Target, a glycosyltransferase subfamily 4-like N-terminal domain-containing protein from Clostridium perfringens (possibly one domain of it): MSKNILYFTRTMGMGGTENVVLQLCEIMKKNNNVVVCSCGGINVEKLNNMGIKHYTIPDIEKKDPITIILTLRMILKVIREEKIDIVHTHHRMAAFYTRLLGKKRNIRYINTCHNTFDNKKMLTKFSYKRIELIACGEMVKKTW
Starting binder, a 71-residue minibinder: DEDEDEDEEEEEEDFKEALLNFGNEYMKMLRKEGIKFKEIKFKIEPGFYLVLNRFIDKNGNEIYKAEIIEQ

Predicted complex (target, then binder):
Amino acid sequence: MSKNILYFTRTMGMGGTENVVLQLCEIMKKNNNVVVCSCGGINVEKLNNMGIKHYTIPDIEKKDPITIILTLRMILKVIREEKIDIVHTHHRMAAFYTRLLGKKRNIRYINTCHNTFDNKKMLTKFSYKRIELIACGEMVKKTW
Amino acid sequence: DEDEDEDEEEEEEDFKEALLNFGNEYMKMLRKEGIKFKEIKFKIEPGFYLVLNRFIDKNGNEIYKAEIIEQ
Repeated sequence: MSKNILYFTRTMGMGGTENVVLQLCEIMKKNNNVVVCSCGGINVEKLNNMGIKHYTIPDIEKKDPITIILTLRMILKVIREEKIDIVHTHHRMAAFYTRLLGKKRNIRYINTCHNTFDNKKMLTKFSYKRIELIACGEMVKKTW
Repeated sequence: DEDEDEDEEEEEEDFKEALLNFGNEYMKMLRKEGIKFKEIKFKIEPGFYLVLNRFIDKNGNEIYKAEIIEQ
């Protein structure tokens, strides 16, 4: 059966994560409704060319409480308007947002952690402020 | 579509749940960092607030409570 899939990631700029999201969108759009949430980037044009709707949200690396609250409202609106069945997150902060949403009886939450041996990414993880303390205890979720 | 009004009520309930969960996570972070507070009030919109309270009961226990206030 067709599903409504939200790919929730940080950006649609240049990078490995963005390429994975594009590949998943291309594969899954054949039999499903696919939408993407991110703060945008150059690859939003590619999504549009594929007929995939992109919803722009604040940069999820912005961790001030007001931005988080606004982003929660925007994510919930997308989930509702698109009748989302599956939220597939591609960033630790996106996974944090899905935990805040609480149990949704008909929504499956899936997270893919895009780890590398890049020391910059490790330093970025440790440089997260108070929100990082909330997300630091989260185990890496399995990938597909 | 006739179902849009019901969807908006569900969306508001889902948002309130998410706000309370955020409030609880935010207070956990403040507690871990040793930050003491009495009340933190986030204005979502006029007349709609997320309020975080920390108080000490008669037994000396710290009590943390998140609540939605609509006026």

Proteins of this family generally help transfer sugars from one molecule to another. The site lies on two helical stretches of the target, roughly Pro65 to Arg80 and Phe96 to Leu101, plus loop residues Lys83, Gly102 and Lys104. It has two characters. Pro65, Ile66, Ile68, Ile69, Leu72, Leu76, Phe96, Leu100 and Leu101 offer a greasy surface, while Arg73, Lys77, Arg80, Lys83, Arg99 and Lys104 surround it with positive charge.

The binder meets this site mainly with its first helix. In the starting design, acidic residues near the start of that helix face the target's basic residues, and Phe15, Ala18, Leu19 and Phe22 lie against the greasy surface. Phe42, Ile44 and Glu45, on the first strand, add a smaller patch.

All structures and all changes in binding described here are computed, not measured, and whether any of these designs really binds is unknown. Each design is compared with the parent, the best design so far.

## F22Q

Were the binder to take on F22Q, the predicted result would be a severe loss of binding. In the parent, the binder's Phe22 sits in the middle of the first helix and packs against target Pro65, Ile68, Ile69 and Leu100. With Gln22, the model no longer settles on a pose that can be trusted. A likely reason is that a polar amide replaces a large aromatic ring on a greasy surface. The parent is kept.

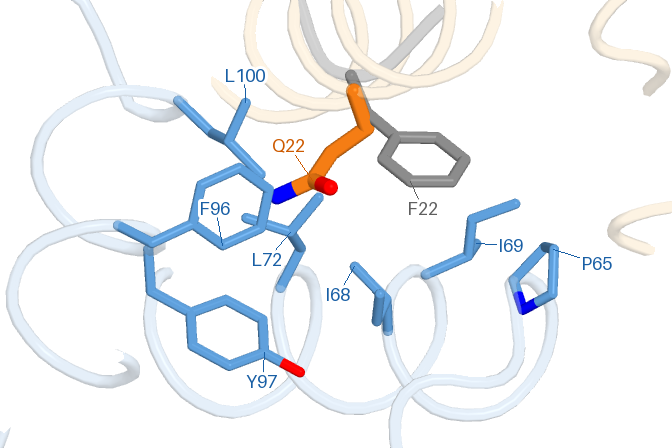
F22Q laid onto the parent's pose, near target Pro65, Ile68, Ile69 and Leu100, with the old side chain gray, the new one orange and the target's residues blue. Here and below, any dashes link polar atoms that lie close in one sampled model; the text goes by what most predictions agree on, which may be fewer bonds.

## N21Q

What N21Q does, basically, is reduce predicted binding. The binder's Asn21 is next to Phe22 on the helix. In the parent, its side chain hydrogen-bonds to the backbone of target Leu100 and also packs against that residue. Gln21 carries the same amide group on a longer side chain, and the predicted pose becomes unreliable. The extra length probably disturbs a contact that Asn fits well. The parent stays as it was.

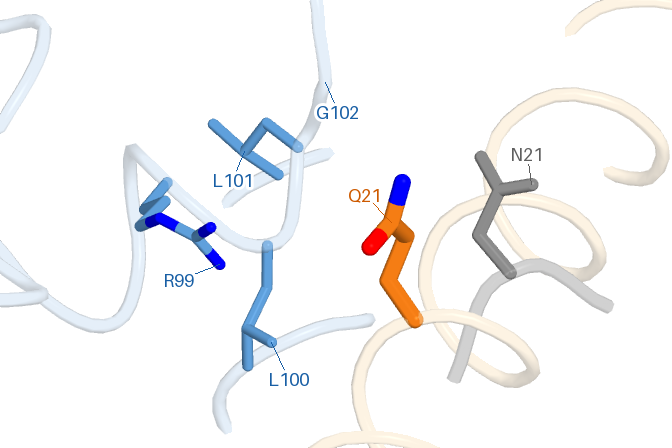
N21Q beside target Arg99, Leu100, Leu101 and Gly102.

## D14V, F15L, K32R

Once D14V, F15L and K32R are made together, the interaction with the target is, by prediction, badly undermined. In the parent, the binder's Asp14 forms a salt bridge with target Lys104 and touches Leu76, while Phe15 packs against Leu72, Arg73 and Leu76. Lys32, near the far end of the helix, has no steady contact. No dependable pose remains to show what each change does. Losing the charge at 14 and the aromatic ring at 15 may both hurt, but the three substitutions cannot be separated. None is carried forward.

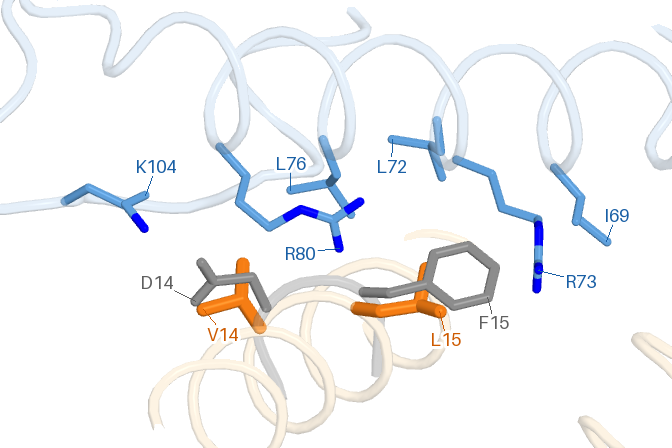
D14V and F15L near target Leu72, Arg73, Leu76 and Lys104.

## A18D

Carrying A18D, the binder is, relative to the parent, badly impaired in predicted binding. The binder's Ala18 is a small residue on the target-facing side of the helix, packed against target Leu72 and Leu101. Asp18 puts a negative charge against those two leucines, which probably explains much of the damage. The model finds no convincing placement for this design, and the parent is retained.

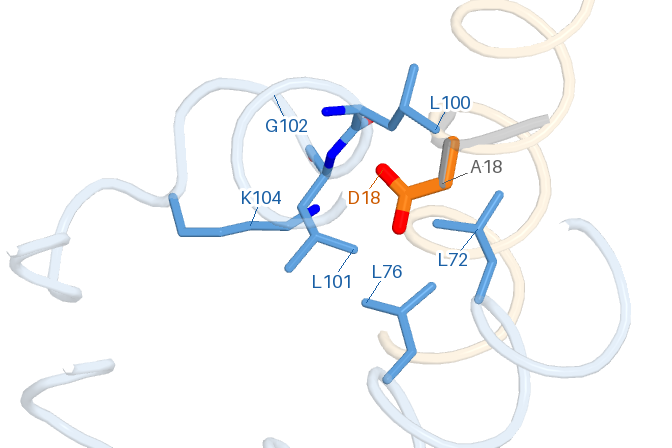
A18D laid onto the parent's pose, near target Leu72, Leu100 and Leu101.

## E25K

The E25K variant binds the target worse, probably, according to the prediction. The binder's Glu25 is one helical turn beyond Asn21 and packs against target Leu100 in the parent. Lys25 reverses the charge, and the pose can no longer be relied on. One plausible reason is that a positive side chain is poorly suited to a site already rich in arginine and lysine. The parent does not change.

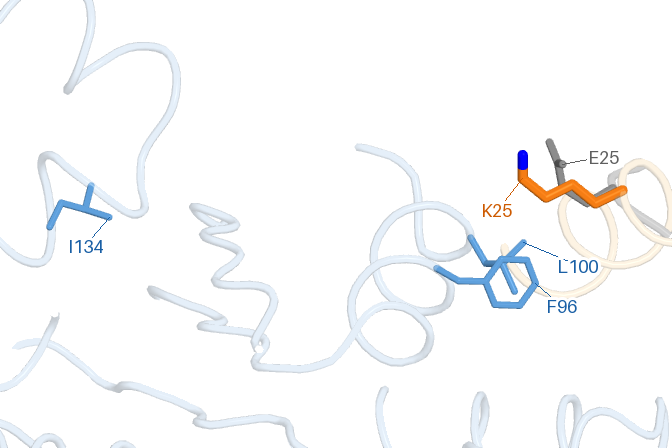
E25K near target Phe96, Leu100 and Ile134.

## E25D

Were the binder to take on E25D, the predicted result would again be a loss of binding. This substitution keeps the negative charge of Glu25 but shortens the side chain. The parent's packing on target Leu100 cannot be traced in the new design, because its pose is uncertain. Charge alone therefore does not seem to be enough at this position, and the shorter reach may be the problem. Glu25 remains in the parent.

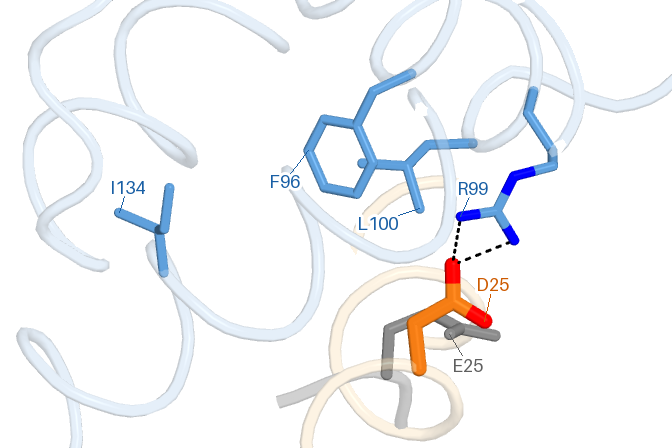
E25D near target Phe96, Arg99, Leu100 and Ile134.

## E10D, Y26D, F42L

What E10D, Y26D and F42L do together, basically, is sharply reduce predicted binding. In the parent, the binder's Glu10 forms a salt bridge with target Arg80, Tyr26 packs on Pro65, and Phe42 on the first strand covers Pro65 and Ile69. The new design has no pose firm enough to interpret. Two aromatic rings are lost beside a greasy patch, which may weigh heavily, but the blame cannot be divided among the three. All are dropped.

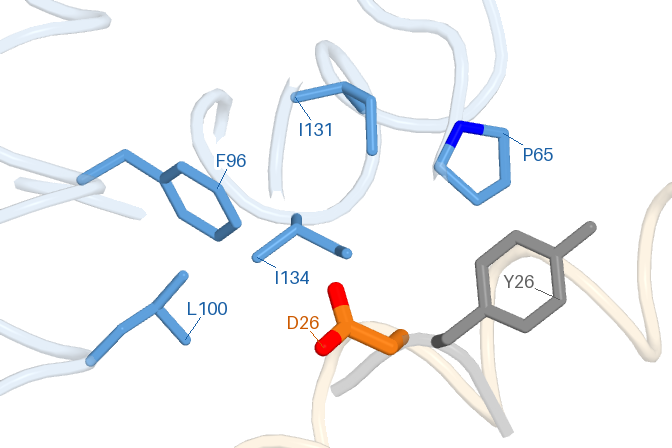
Y26D laid onto the parent's pose, near target Pro65, Phe96 and Leu100.

## K32D

Once K32D is made, the interaction with the target is, by prediction, strengthened. Neither Lys32 nor Asp32 has a steady contact with the target, and the salt bridges from the binder's Asp7 and Glu10 to target Arg80 are actually lost. The contacts therefore do not explain the gain. Replacing a positive charge with a negative one may suit a basic target at longer range, but that is only a possibility. K32D is carried forward into the new parent.

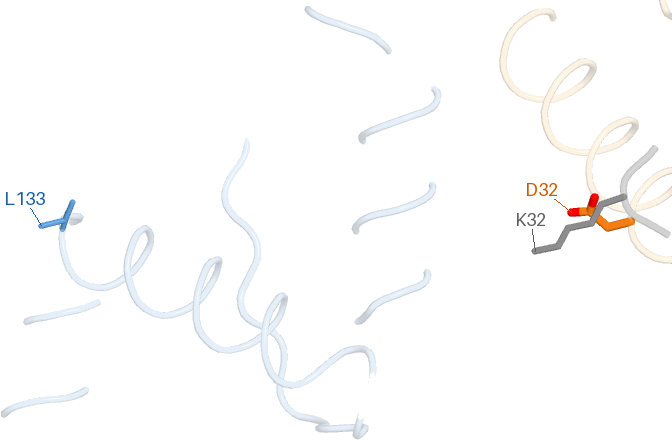
K32D, with target Leu133 the only target residue drawn nearby.

## D14Q, A18Y, E25A

Carrying D14Q, A18Y and E25A, the binder is, relative to the parent, badly impaired in predicted binding. In the current parent, Asp14 pairs with target Lys104, Ala18 packs on Leu72 and Leu101, and Glu25 touches Phe96 and Leu100 while forming a salt bridge with Arg99. The substitutions remove two negative charges and put a bulky ring where a small residue sat. Any of these could do harm, and without a credible pose they cannot be told apart. The parent is kept.

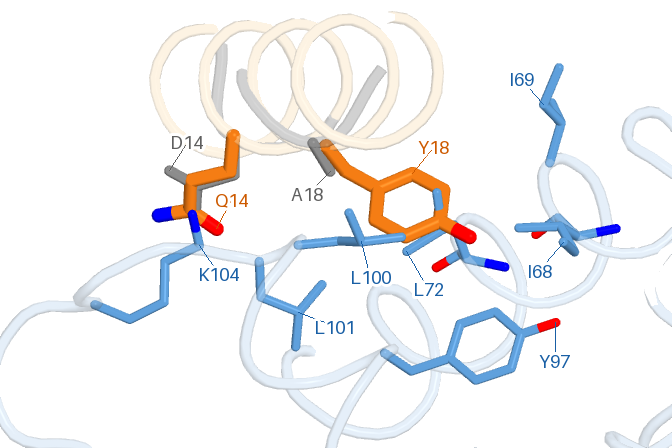
D14Q and A18Y laid onto the parent's pose, near target Leu72, Leu100, Leu101 and Lys104.

## E25F, I44A, I68V

The variant with E25F, I44A and I68V, all in the binder, binds the target better, probably, in the model's estimate. Phe25 gives up the salt bridge with target Arg99 and the packing on Leu100 but still packs on Phe96, where an aromatic ring is a natural partner. Ala44 keeps only a light touch on target Ile69, and the binder's residue 68 has no steady contact before or after. Elsewhere, the binder's Glu11 gains a salt bridge with Arg73 and packing on Lys77, and Phe42 reaches Ile66. The gain belongs to the set, not to any one member. All three are carried forward.

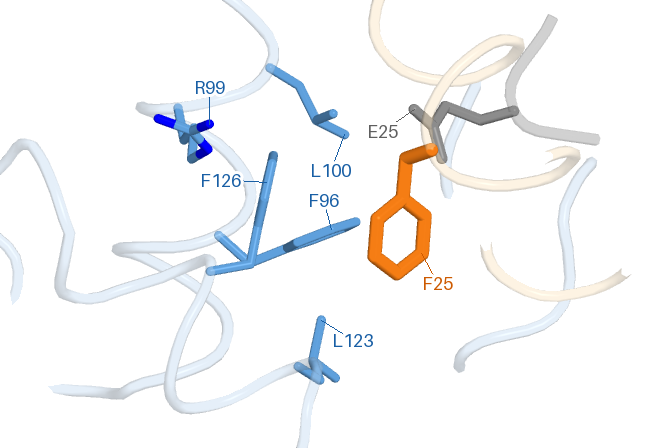
E25F near target Phe96, Arg99, Leu100 and Phe126.

## E12A

Were the binder to take on E12A, the predicted result would be a loss of binding. The binder's Glu12 forms a salt bridge with target Arg73 in the parent, and Ala12 has no steady contact. Glu11 also loses its salt bridge with Arg73 and its packing on Lys77, and Asp14 no longer packs on Leu76. Removing a negative charge that pairs with an arginine is the simplest explanation. Glu12 stays.

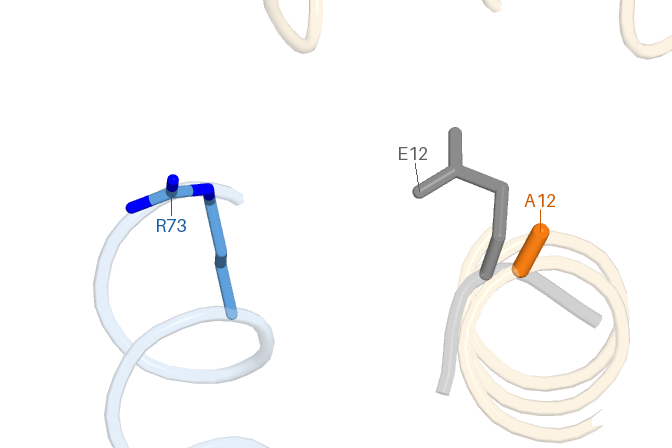
E12A beside target Arg73.

## K28L

What K28L does, basically, is boost predicted binding. The binder's Lys28, in the later part of the helix, only grazes target Met122 in the parent, and Leu28 makes no steady contact at all. The contacts do not account for the improvement. Removing a positive charge may help against a basic target, though nothing in the pose demonstrates it. K28L joins the parent.

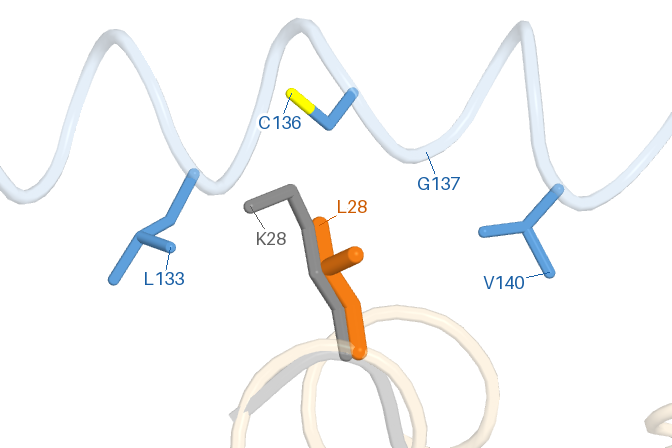
K28L, with the old binder laid onto the new pose, near target Leu133, Cys136, Gly137 and Val140.

## E67Q

Once E67Q is made, the interaction with the target is, by prediction, preserved about as it was in the parent. The binder's residue 67 lies on the third strand and has no steady target contact as either Glu or Gln. A neutral result is unsurprising for a position away from the interface. The substitution is not carried forward.

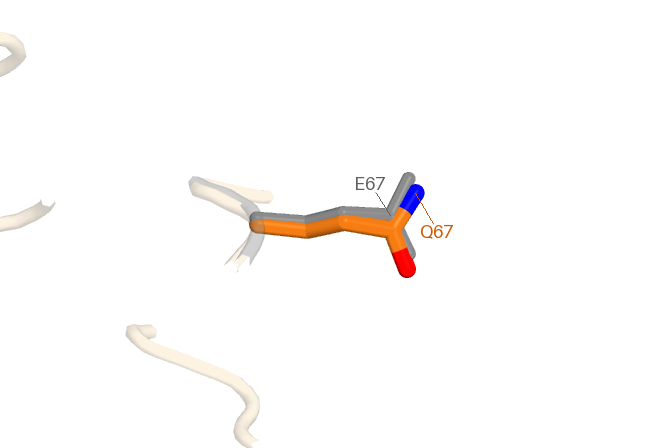
E67Q, with no target residue close enough to be drawn.

## E12D, L19V, F25Q

Carrying E12D, L19V and F25Q, the binder is, relative to the parent, badly impaired in predicted binding. Asp12 barely reaches target Arg73, where Glu12 had formed a salt bridge. Val19 still packs on Ile69 and Gln25 on Phe96, while Ala44 gains packing on Ile69. Against that, Asp7 loses its salt bridge with Lys83, and Glu11 loses both its salt bridge with Arg73 and its packing on Leu76. Weaker charge pairing may be a large part of the loss, but the three substitutions were not tested apart. The parent remains.

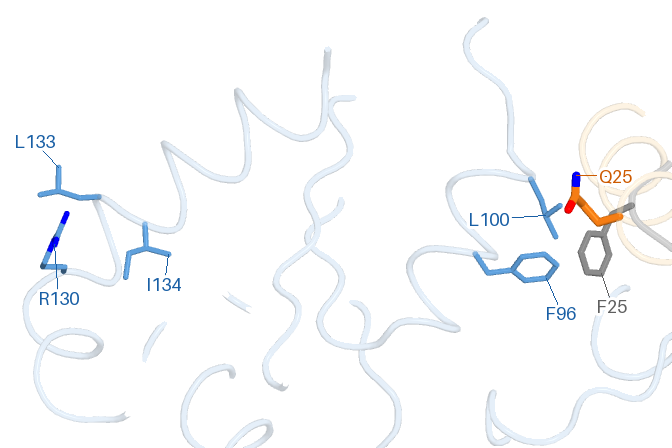
F25Q near target Phe96, Leu100, Arg130 and Leu133.

## N24M

The N24M variant binds the target about equally, probably, as far as the model can tell. The binder's Asn24 has no steady contact in the parent, and Met24 only brushes target Val140. The pose shifts: Phe25 gains packing on Phe126, while Phe15 loses its packing on Leu72. The gain and the loss may roughly cancel. Asn24 is kept.

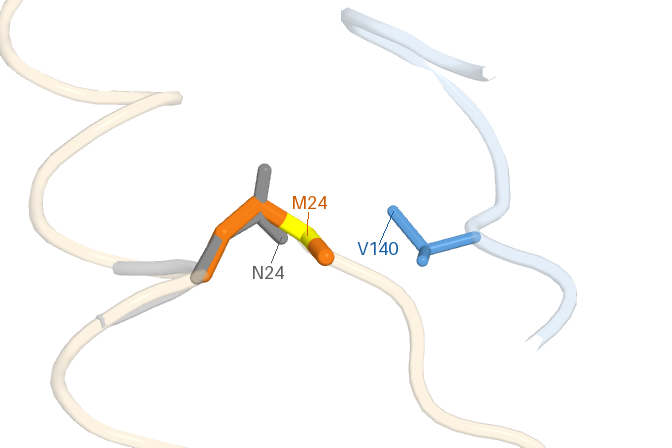
N24M, with the old binder laid onto the new pose, near target Val140.

## N61E

Were the binder to take on N61E, the predicted result would be essentially no change in binding. Residue 61, on the binder's third strand, has no steady contact with the target as Asn or as Glu. Phe25 gains packing on target Phe126, but this brings no clear predicted benefit. The parent is unchanged.

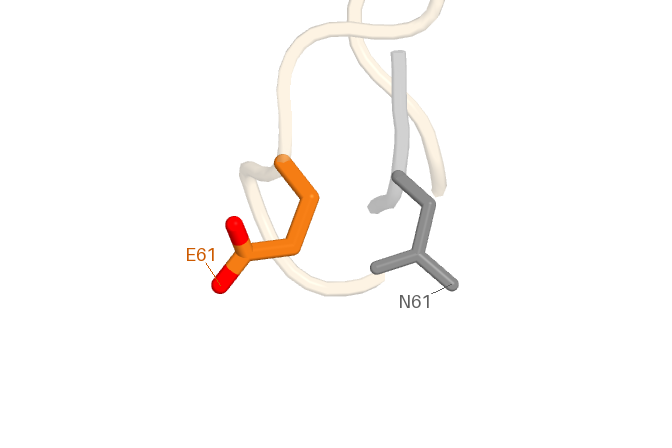
N61E, with no target residue close enough to be drawn.

## F48M

What F48M does, basically, is boost predicted binding. The binder's residue 48 is on the second strand and makes no steady contact with the target, whether Phe or Met. Nothing at the interface explains the gain, so its cause remains open. F48M is carried forward.

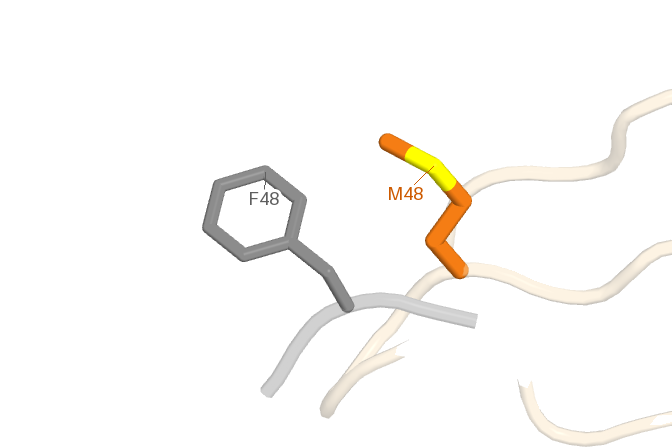
F48M, with no target residue close enough to be drawn.

## The best design

The best design overall carries E25F, K28L, K32D, I44A, F48M and I68V, and its predicted binding is far better than that of the starting design.

Final binder: DEDEDEDEEEEEEDFKEALLNFGNFYMLMLRDEGIKFKEIKFKAEPGMYLVLNRFIDKNGNEIYKAEVIEQ

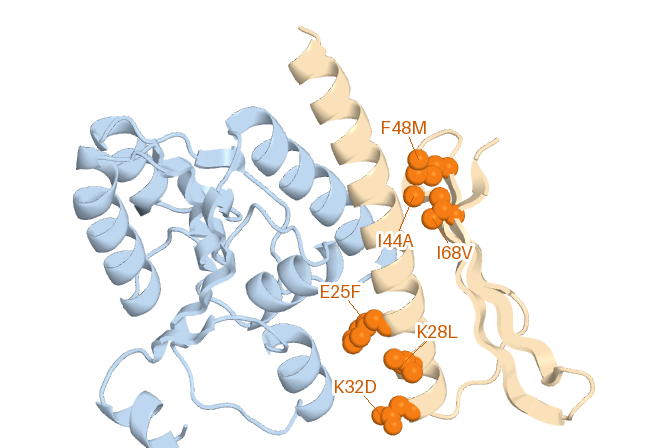
The whole final complex, with the target pale blue, the binder pale orange and the side chains that differ from the start shown as orange spheres.

## What this target wants from a binder

The predictions favor a helix with one acidic end and a greasy middle. Toward its start, Asp7, Glu11, Glu12 and Asp14 face target Arg73, Arg80, Lys83 and Lys104. Glu12 has the clearest support, since Ala alone weakens predicted binding there. Asp14 was replaced only alongside other changes, so its case is less certain, and Asp7 and Glu11 were never varied.

In the middle, the predictions favor a large aromatic residue at 22, against Pro65, Ile68, Ile69 and Leu100. They favor Asn at 21, whose side chain hydrogen-bonds to the backbone of Leu100, and a small, uncharged residue at 18, beside Leu72 and Leu101. Phe15, Leu19, Tyr26 and Phe42 also cover greasy surface and are sensibly kept, although each was changed only in company.

Position 25 seems to suit Phe, next to target Phe96, but that substitution arrived with two others. Lys and Asp each weaken predicted binding there on their own.

What to avoid, then, is polar or charged side chains in the greasy middle, and the loss of acidic residues facing the basic rim. Away from the direct contacts, K28L, K32D and F48M each improve the prediction for reasons the contacts do not show, so such positions merit testing too. Substitutions at 24, 61 and 67 make little difference.